Client: The target is a DinB-like domain-containing protein from Deinococcus: MTPDLLRETLREVLYGPNPSFGLGTGLFSEKEAGLLRTVHGFSYAQAAAPAAPDRPSPAQVVVHLRQSLEHAAAELQDPLALRPDEPEAWDMQVTATLWRDELVRLARAGQALYDALYLPLNAEQTRLAHAAILHAAYHTGALRFHLGNLQAST

The starting design is a 66-residue minibinder: MDFMSEEEFLARFAKLTDRDEKLALAKEYLIQQLIKNGELTEETIENIDSDGEILVTYLDIEARRR

Computed backbone of the complex, before any changes:
Amino acid sequence: MTPDLLRETLREVLYGPNPSFGLGTGLFSEKEAGLLRTVHGFSYAQAAAPAAPDRPSPAQVVVHLRQSLEHAAAELQDPLALRPDEPEAWDMQVTATLWRDELVRLARAGQALYDALYLPLNAEQTRLAHAAILHAAYHTGALRFHLGNLQAST
Amino acid sequence: MDFMSEEEFLARFAKLTDRDEKLALAKEYLIQQLIKNGELTEETIENIDSDGEILVTYLDIEARRR
Repeated sequence: MTPDLLRETLREVLYGPNPSFGLGTGLFSEKEAGLLRTVHGFSYAQAAAPAAPDRPSPAQVVVHLRQSLEHAAAELQDPLALRPDEPEAWDMQVTATLWRDELVRLARAGQALYDALYLPLNAEQTRLAHAAILHAAYHTGALRFHLGNLQAST
Repeated sequence: MDFMSEEEFLARFAKLTDRDEKLALAKEYLIQQLIKNGELTEETIENIDSDGEILVTYLDIEARRR
């Protein structure tokens, strides 16, 4: 995986092929497929509710993704970086105020990882970055499917 | 209120380096678009901080890709 391809893949995961300005030349996804647009599609009530019995809520998935992206960005910048002492996303009660803060933090975490991909990466760091991008794409797909089901039932 | 064009917004944004100033300009532009389109509501205002953040991060990423 080349550094240019890592960065272009992350950009598409976050924003879709061309999210704001009308020209798409996507690697793998459709217009409006980006993580950041998808999570803004949920109302707080939708985001706070479990996606299914015994499944995390969209809000918990967003916290999980924000933590994952921040951790990946920090590890690329400093392999000795300490993991922040935060609760597990799956154990969190996500309030309306926290939900809005987490949306802001998610966008910032995505940019932090993107900027870290301009660093020279060794093979292990390249694998870590690749895994973080795939993890974000995986959850984006799940969130998009759930959001589509919610919109179809109204 | 004088509405910023997209071209004027992008030109002003490109001159900023401070993130708080970038965010303020982005939110101003987005609010103007909501007013222009008749879409300013309690819901759209509640989203303005995160929408502004998305726009700022997108534009910073695009500028760096050059």

Where do they meet?

Consultant: Every structure and binding effect here is predicted; none is measured. The binder's third helix lies across a helical face of the target. Binder I54, T57, Y58 and I61 cover a patch including target Y15, L36, A107 and Y114, while binder E53, E62, R64 and R65 form salt bridges with target R108, R11, D115 and E8, respectively. Each variant is built on and compared with the incumbent, the best design so far.

Client: Is complex formation favoured or disfavoured by R19→E?

Consultant: Disfavoured, in the prediction. R19, in the binder's second helix, hydrogen-bonds to target Q111 but sits near the like-charged R108. Glutamate might seem a better neighbour, yet the variant has no reliable placement, so its contacts cannot explain the loss. The start remains the incumbent.

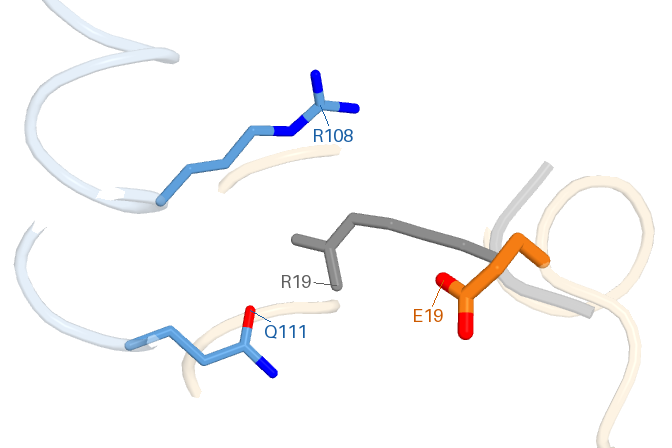
R19→E near target R108 and Q111, with the old side chain gray, the new one orange and target residues blue. In every panel, a dashed line is a polar contact in that particular model; the discussion ignores those that don't recur across predictions.

Client: What is the expected affinity change for R19→E with Y58→F and R65→D?

Consultant: A large expected decrease. Binder Y58 rests on target Y15, P19 and F21, and phenylalanine removes its hydroxyl. Aspartate at loop position 65 puts an acid where arginine pairs with target E8. Either could hurt, but with no dependable complex the blame stays shared, and the set is dropped.

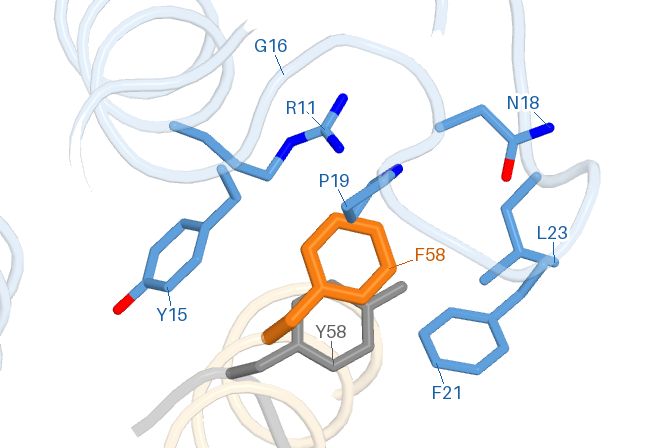
Y58→F near target Y15, P19 and F21.

Client: Are L10→K, R19→E and I61→M likely to harm binding?

Consultant: Yes, likely very harmful, so none is kept. L10, in the binder's first helix, has no lasting target contact, whereas I61 nestles against target R11, Y15 and Y114. Flexible methionine may fill that space less well, but the docking is uncertain and R19→E is already unfavourable alone.

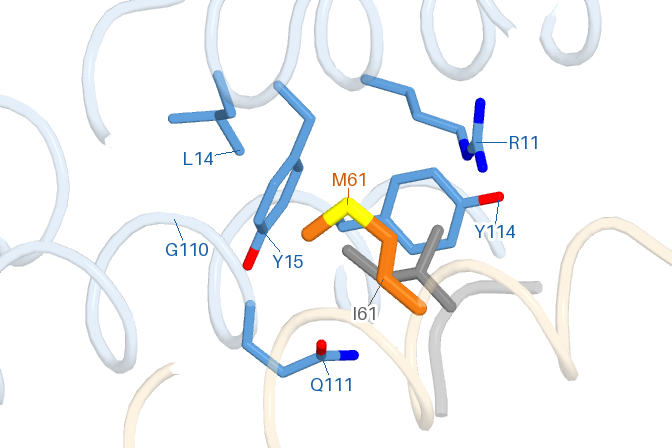
I61→M near target R11, Y15 and Y114.

Client: After N47→Y, does binding go down?

Consultant: No, it is predicted to go up. Asparagine here, early in the third helix, makes no consistent contact. Tyrosine lies against target W99, R100 and L103 and hydrogen-bonds to W99, so its ring and hydroxyl plausibly extend the interface. Binder E46 also gains a salt bridge to R100, though I61 loses contact with Y15. This becomes the incumbent.

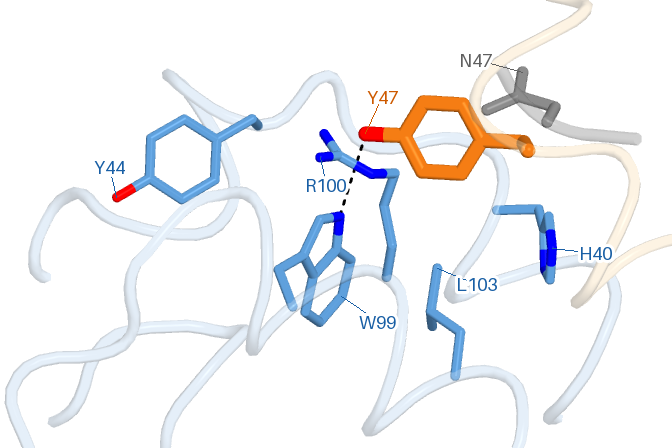
N47→Y near target W99, R100 and L103.

Client: What's Y58→M likely to do to binding?

Consultant: Likely diminish it sharply. The incumbent's Y58 leans on target Y15 and shares a backbone hydrogen bond with it. Methionine leaves the complex unresolved, suggesting that hydrophobicity alone is insufficient here. Tyrosine stays.

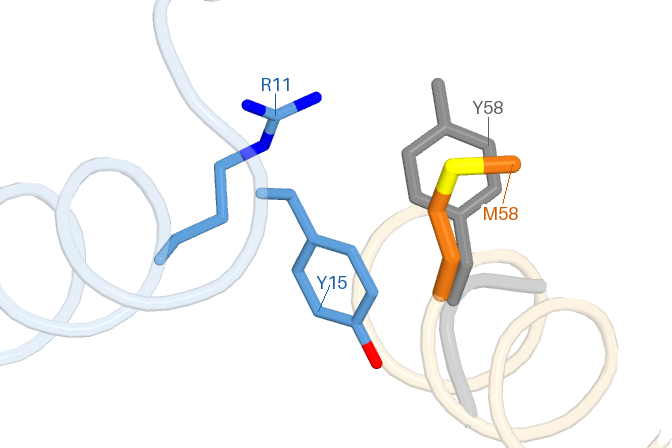
Y58→M near target R11 and Y15.

Client: Do D49→S, Y58→Q and E62→A favour or disfavour the complex?

Consultant: They strongly disfavour it in the prediction and are discarded. Binder D49 only grazes target V104, but the other changes remove the ring beside Y15 and the acid paired with R11. No trustworthy arrangement emerges to show which matters.

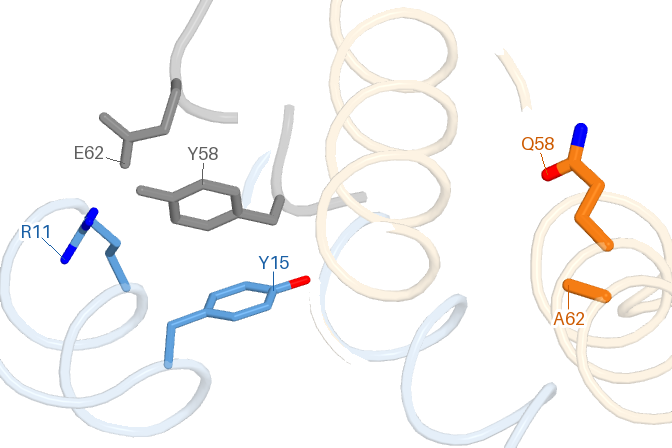
Y58→Q and E62→A near target R11 and Y15, overlaid on the earlier design's pose.

Client: What affinity change is expected from S50→A with D51→Q?

Consultant: A predicted increase, making this the incumbent. Both original residues hydrogen-bond to target H40. Alanine gives up that bond and contact with V104, but still sits against L103. Glutamine keeps its bond and also rests on H40. A helix-friendly methyl beside leucine and a longer, neutral partner for histidine both make sense, though their contributions are inseparable.

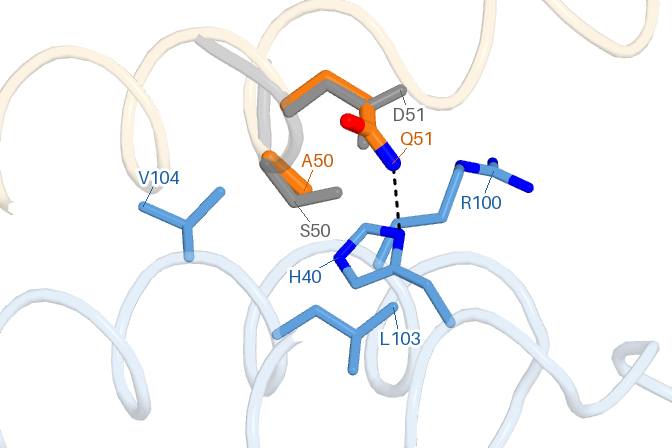
S50→A and D51→Q near target H40, L103 and V104.

Client: Is combining E46→R, I54→V and R65→W likely to be harmful?

Consultant: Yes, likely harmful. Arginine at 46 turns the salt bridge with target R100 into a meeting of like charges. The shorter valine touches L36 but no longer H40. Tryptophan lies against target R7, E8 and R11, without the salt bridge to E8. Lost charge pairing is a plausible cause, and the incumbent stands.

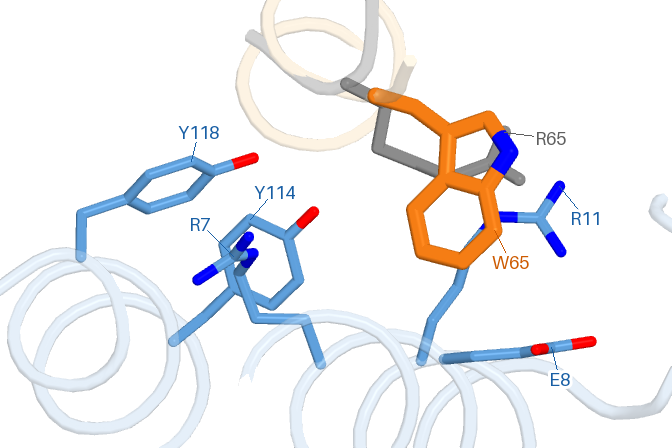
R65→W near target R7, E8 and R11.

Client: With T57→A, D60→N and R64→K, does binding drop?

Consultant: No, the modelled binding rises, and all three carry forward. Alanine loses threonine's hydrogen bond to target Y15 and its contact with A107, but still touches Q111. Asparagine rests against Q111 where aspartate hydrogen-bonds. Lysine preserves the salt bridge to D115 and the contact with Y118. Binder A50 also regains target V104. The helix may seat better, but these contacts don't clearly explain the gain.

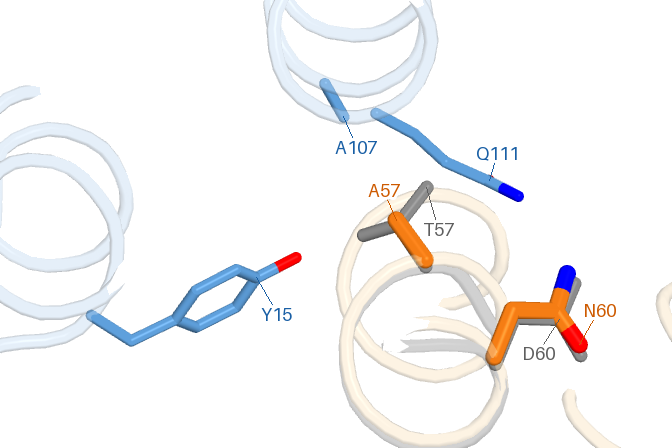
T57→A and D60→N near target Y15, A107 and Q111.

Client: What are N37→D, E53→A and I54→T likely to do?

Consultant: Likely weaken binding greatly. N37, in the binder's second helix, has no regular target contact. Alanine removes E53's means of pairing with target R108, and threonine puts a polar group where I54 meets L36 and H40. The variant finds no convincing position, leaving the cause open and the incumbent unchanged.

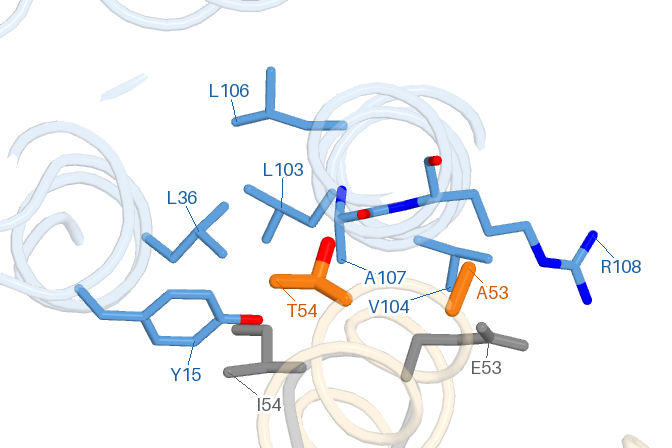
E53→A and I54→T near target L36, V104 and R108, overlaid on the earlier design's pose.

Client: And is the complex favoured or disfavoured by R19→E, E53→A and I54→T?

Consultant: Favoured, as predicted, and this becomes the incumbent. T54 retains the contact with target L36 and the backbone hydrogen bond with Y15, and now hydrogen-bonds to H40. A53 still touches V104. The salt bridge to R108 disappears, but so does the nearby positive charge of binder R19, and E19 makes no persistent contact. Binder A57 shifts from Q111 to A107, and N60 gains a hydrogen bond to Q111.

Client: Why does that differ from the previous variant?

Consultant: It has R19→E in place of N37→D. Perhaps losing E53 is tolerable once R19 no longer faces R108, or perhaps N37→D is itself damaging. Since R19→E alone is unfavourable in the starting design, context evidently matters.

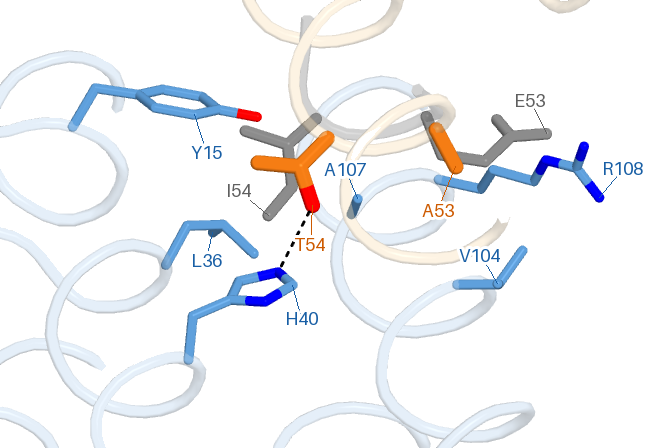
E53→A and I54→T near target L36, H40, V104 and R108.

Client: What is the expected affinity change for A53→G, T54→S and V56→A?

Consultant: A steep expected decrease, so they are set aside. Each trims the third helix, where A53 meets target V104, T54 meets L36 and H40, and V56 brushes Q111. Less packing surface and glycine's tendency to loosen helices could explain it, although the resulting complex is too uncertain to tell.

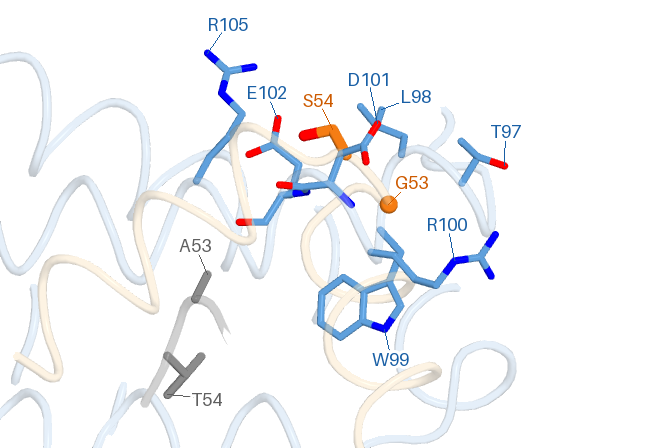
A53→G and T54→S, overlaid on the earlier design's pose, with target W99, R100 and D101 drawn.

Client: Is Y58→Q alone likely to harm binding?

Consultant: No, it is likely neutral. Glutamine lies against target Y15 as tyrosine does, so this incumbent apparently doesn't need a ring there. The earlier loss involving glutamine may reflect its companion changes or that different background. Without a gain, Y58 stays.

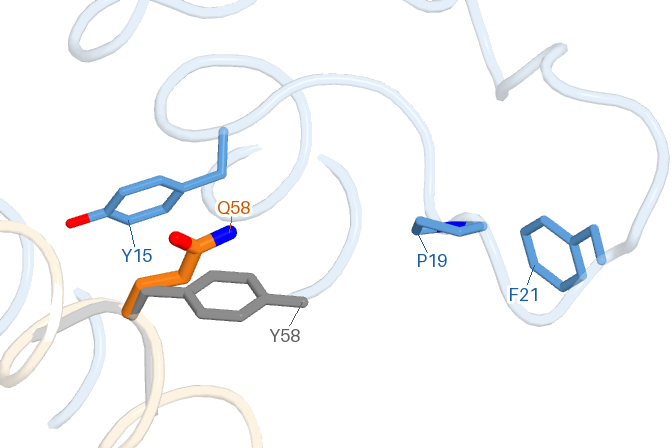
Y58→Q near target Y15, P19 and F21.

Client: Does binding go down after Y58→W?

Consultant: Yes, it is predicted to fall a long way. No credible placement replaces tyrosine's contact with target Y15. Tryptophan may be too bulky, but size cannot explain methionine's earlier result, so no simple rule covers this position. Tyrosine is retained.

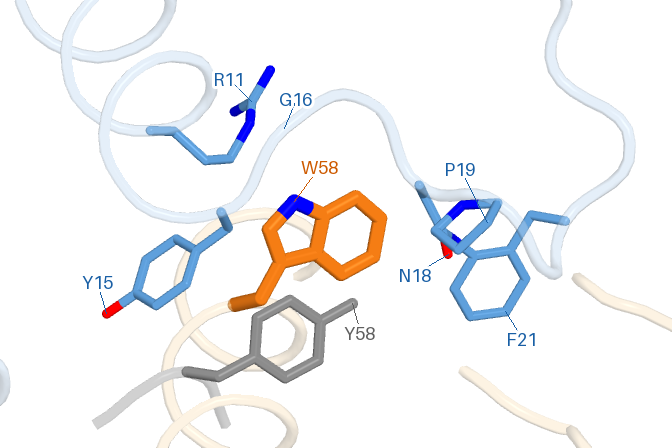
Y58→W near target Y15, P19 and F21.

Client: What are E6→G and L23→I likely to do to binding?

Consultant: Likely diminish it, so neither is adopted. Glycine in the binder's first helix skims the target's L23, where glutamate has no steady partner. Binder position 23 just grazes R108 either way, and Q51 picks up target F28. These contacts don't explain the loss; glycine and branched isoleucine may instead unsettle the binder's helices.

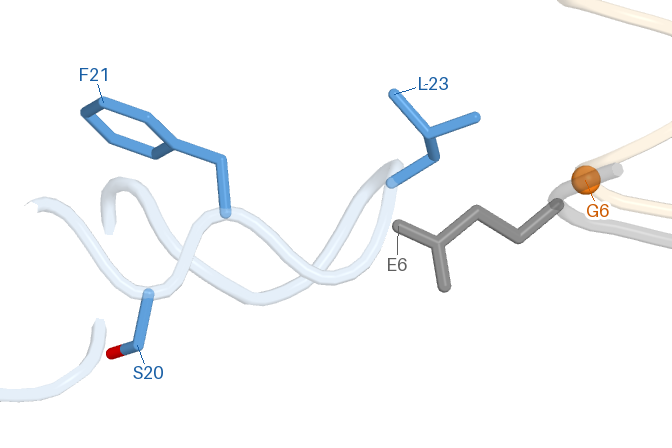
E6→G near target S20, F21 and L23.

Client: Do E46→Y and Q51→L favour or disfavour complex formation?

Consultant: The prediction strongly disfavours it. Tyrosine lies against target A96, W99 and R100 and hydrogen-bonds to A96's backbone, but forfeits the salt bridge to R100. Binder Y47 also leaves R100, gaining a bond to target F42's backbone. Leucine touches H40 but cannot hydrogen-bond through its side chain. The new contacts apparently fail to repay the lost polar pairings, and the incumbent stays.

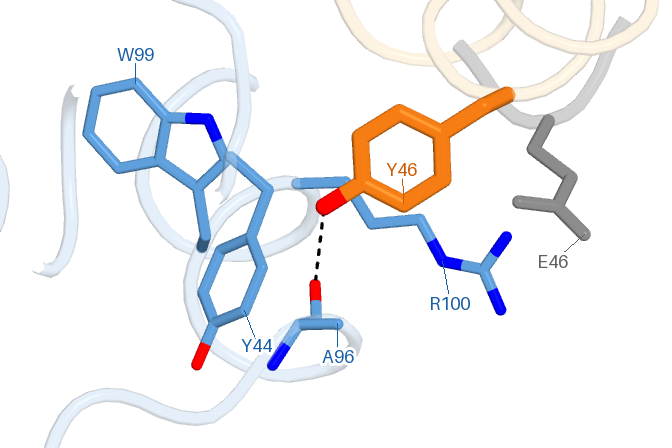
E46→Y near target A96, W99 and R100.

Client: Which design comes out best overall?

Consultant: The one carrying R19→E, N47→Y, S50→A, D51→Q, E53→A, I54→T, T57→A, D60→N and R64→K. It is predicted to bind far better than the start, with a confidently modelled interface: MDFMSEEEFLARFAKLTDEDEKLALAKEYLIQQLIKNGELTEETIEYIDAQGATLVAYLNIEAKRR

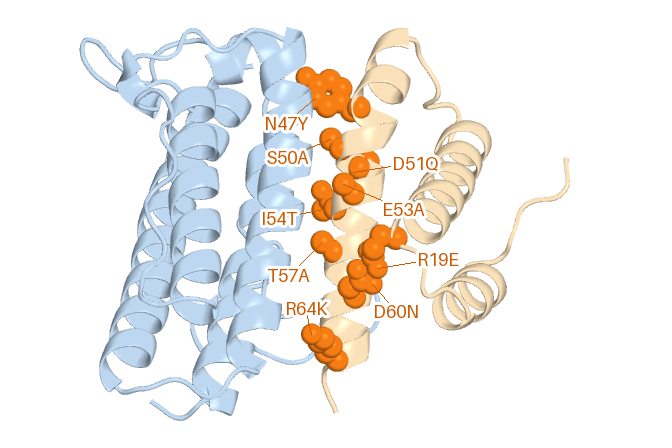
The whole final complex, with the target pale blue, the binder pale orange and side chains differing from the start as orange spheres.

Client: So what does this target want from a binder?

Consultant: The predictions favour one helix spanning the site. Tyrosine at binder 47, against target W99, R100 and L103, is the only gain isolated to a single change. The other gains come in groups: alanines at 50, 53 and 57 facing L103, V104 and A107, and neutral hydrogen-bonding residues, with Q51 and T54 meeting H40 and N60 meeting Q111. Binder I61 supplies hydrophobic packing around target Y15 and Y114, while position 58 takes tyrosine or, in the final background, glutamine.

Complementary charges flank this centre: binder E46 with target R100, E62 with R11, K64 with D115 and R65 with E8. The predictions argue against methionine or tryptophan at 58 and, less directly, against breaking those pairs, putting leucine at 51, introducing glycine into helices or trimming 53, 54 and 56 together. They support glutamate at 19 only alongside A53 and T54.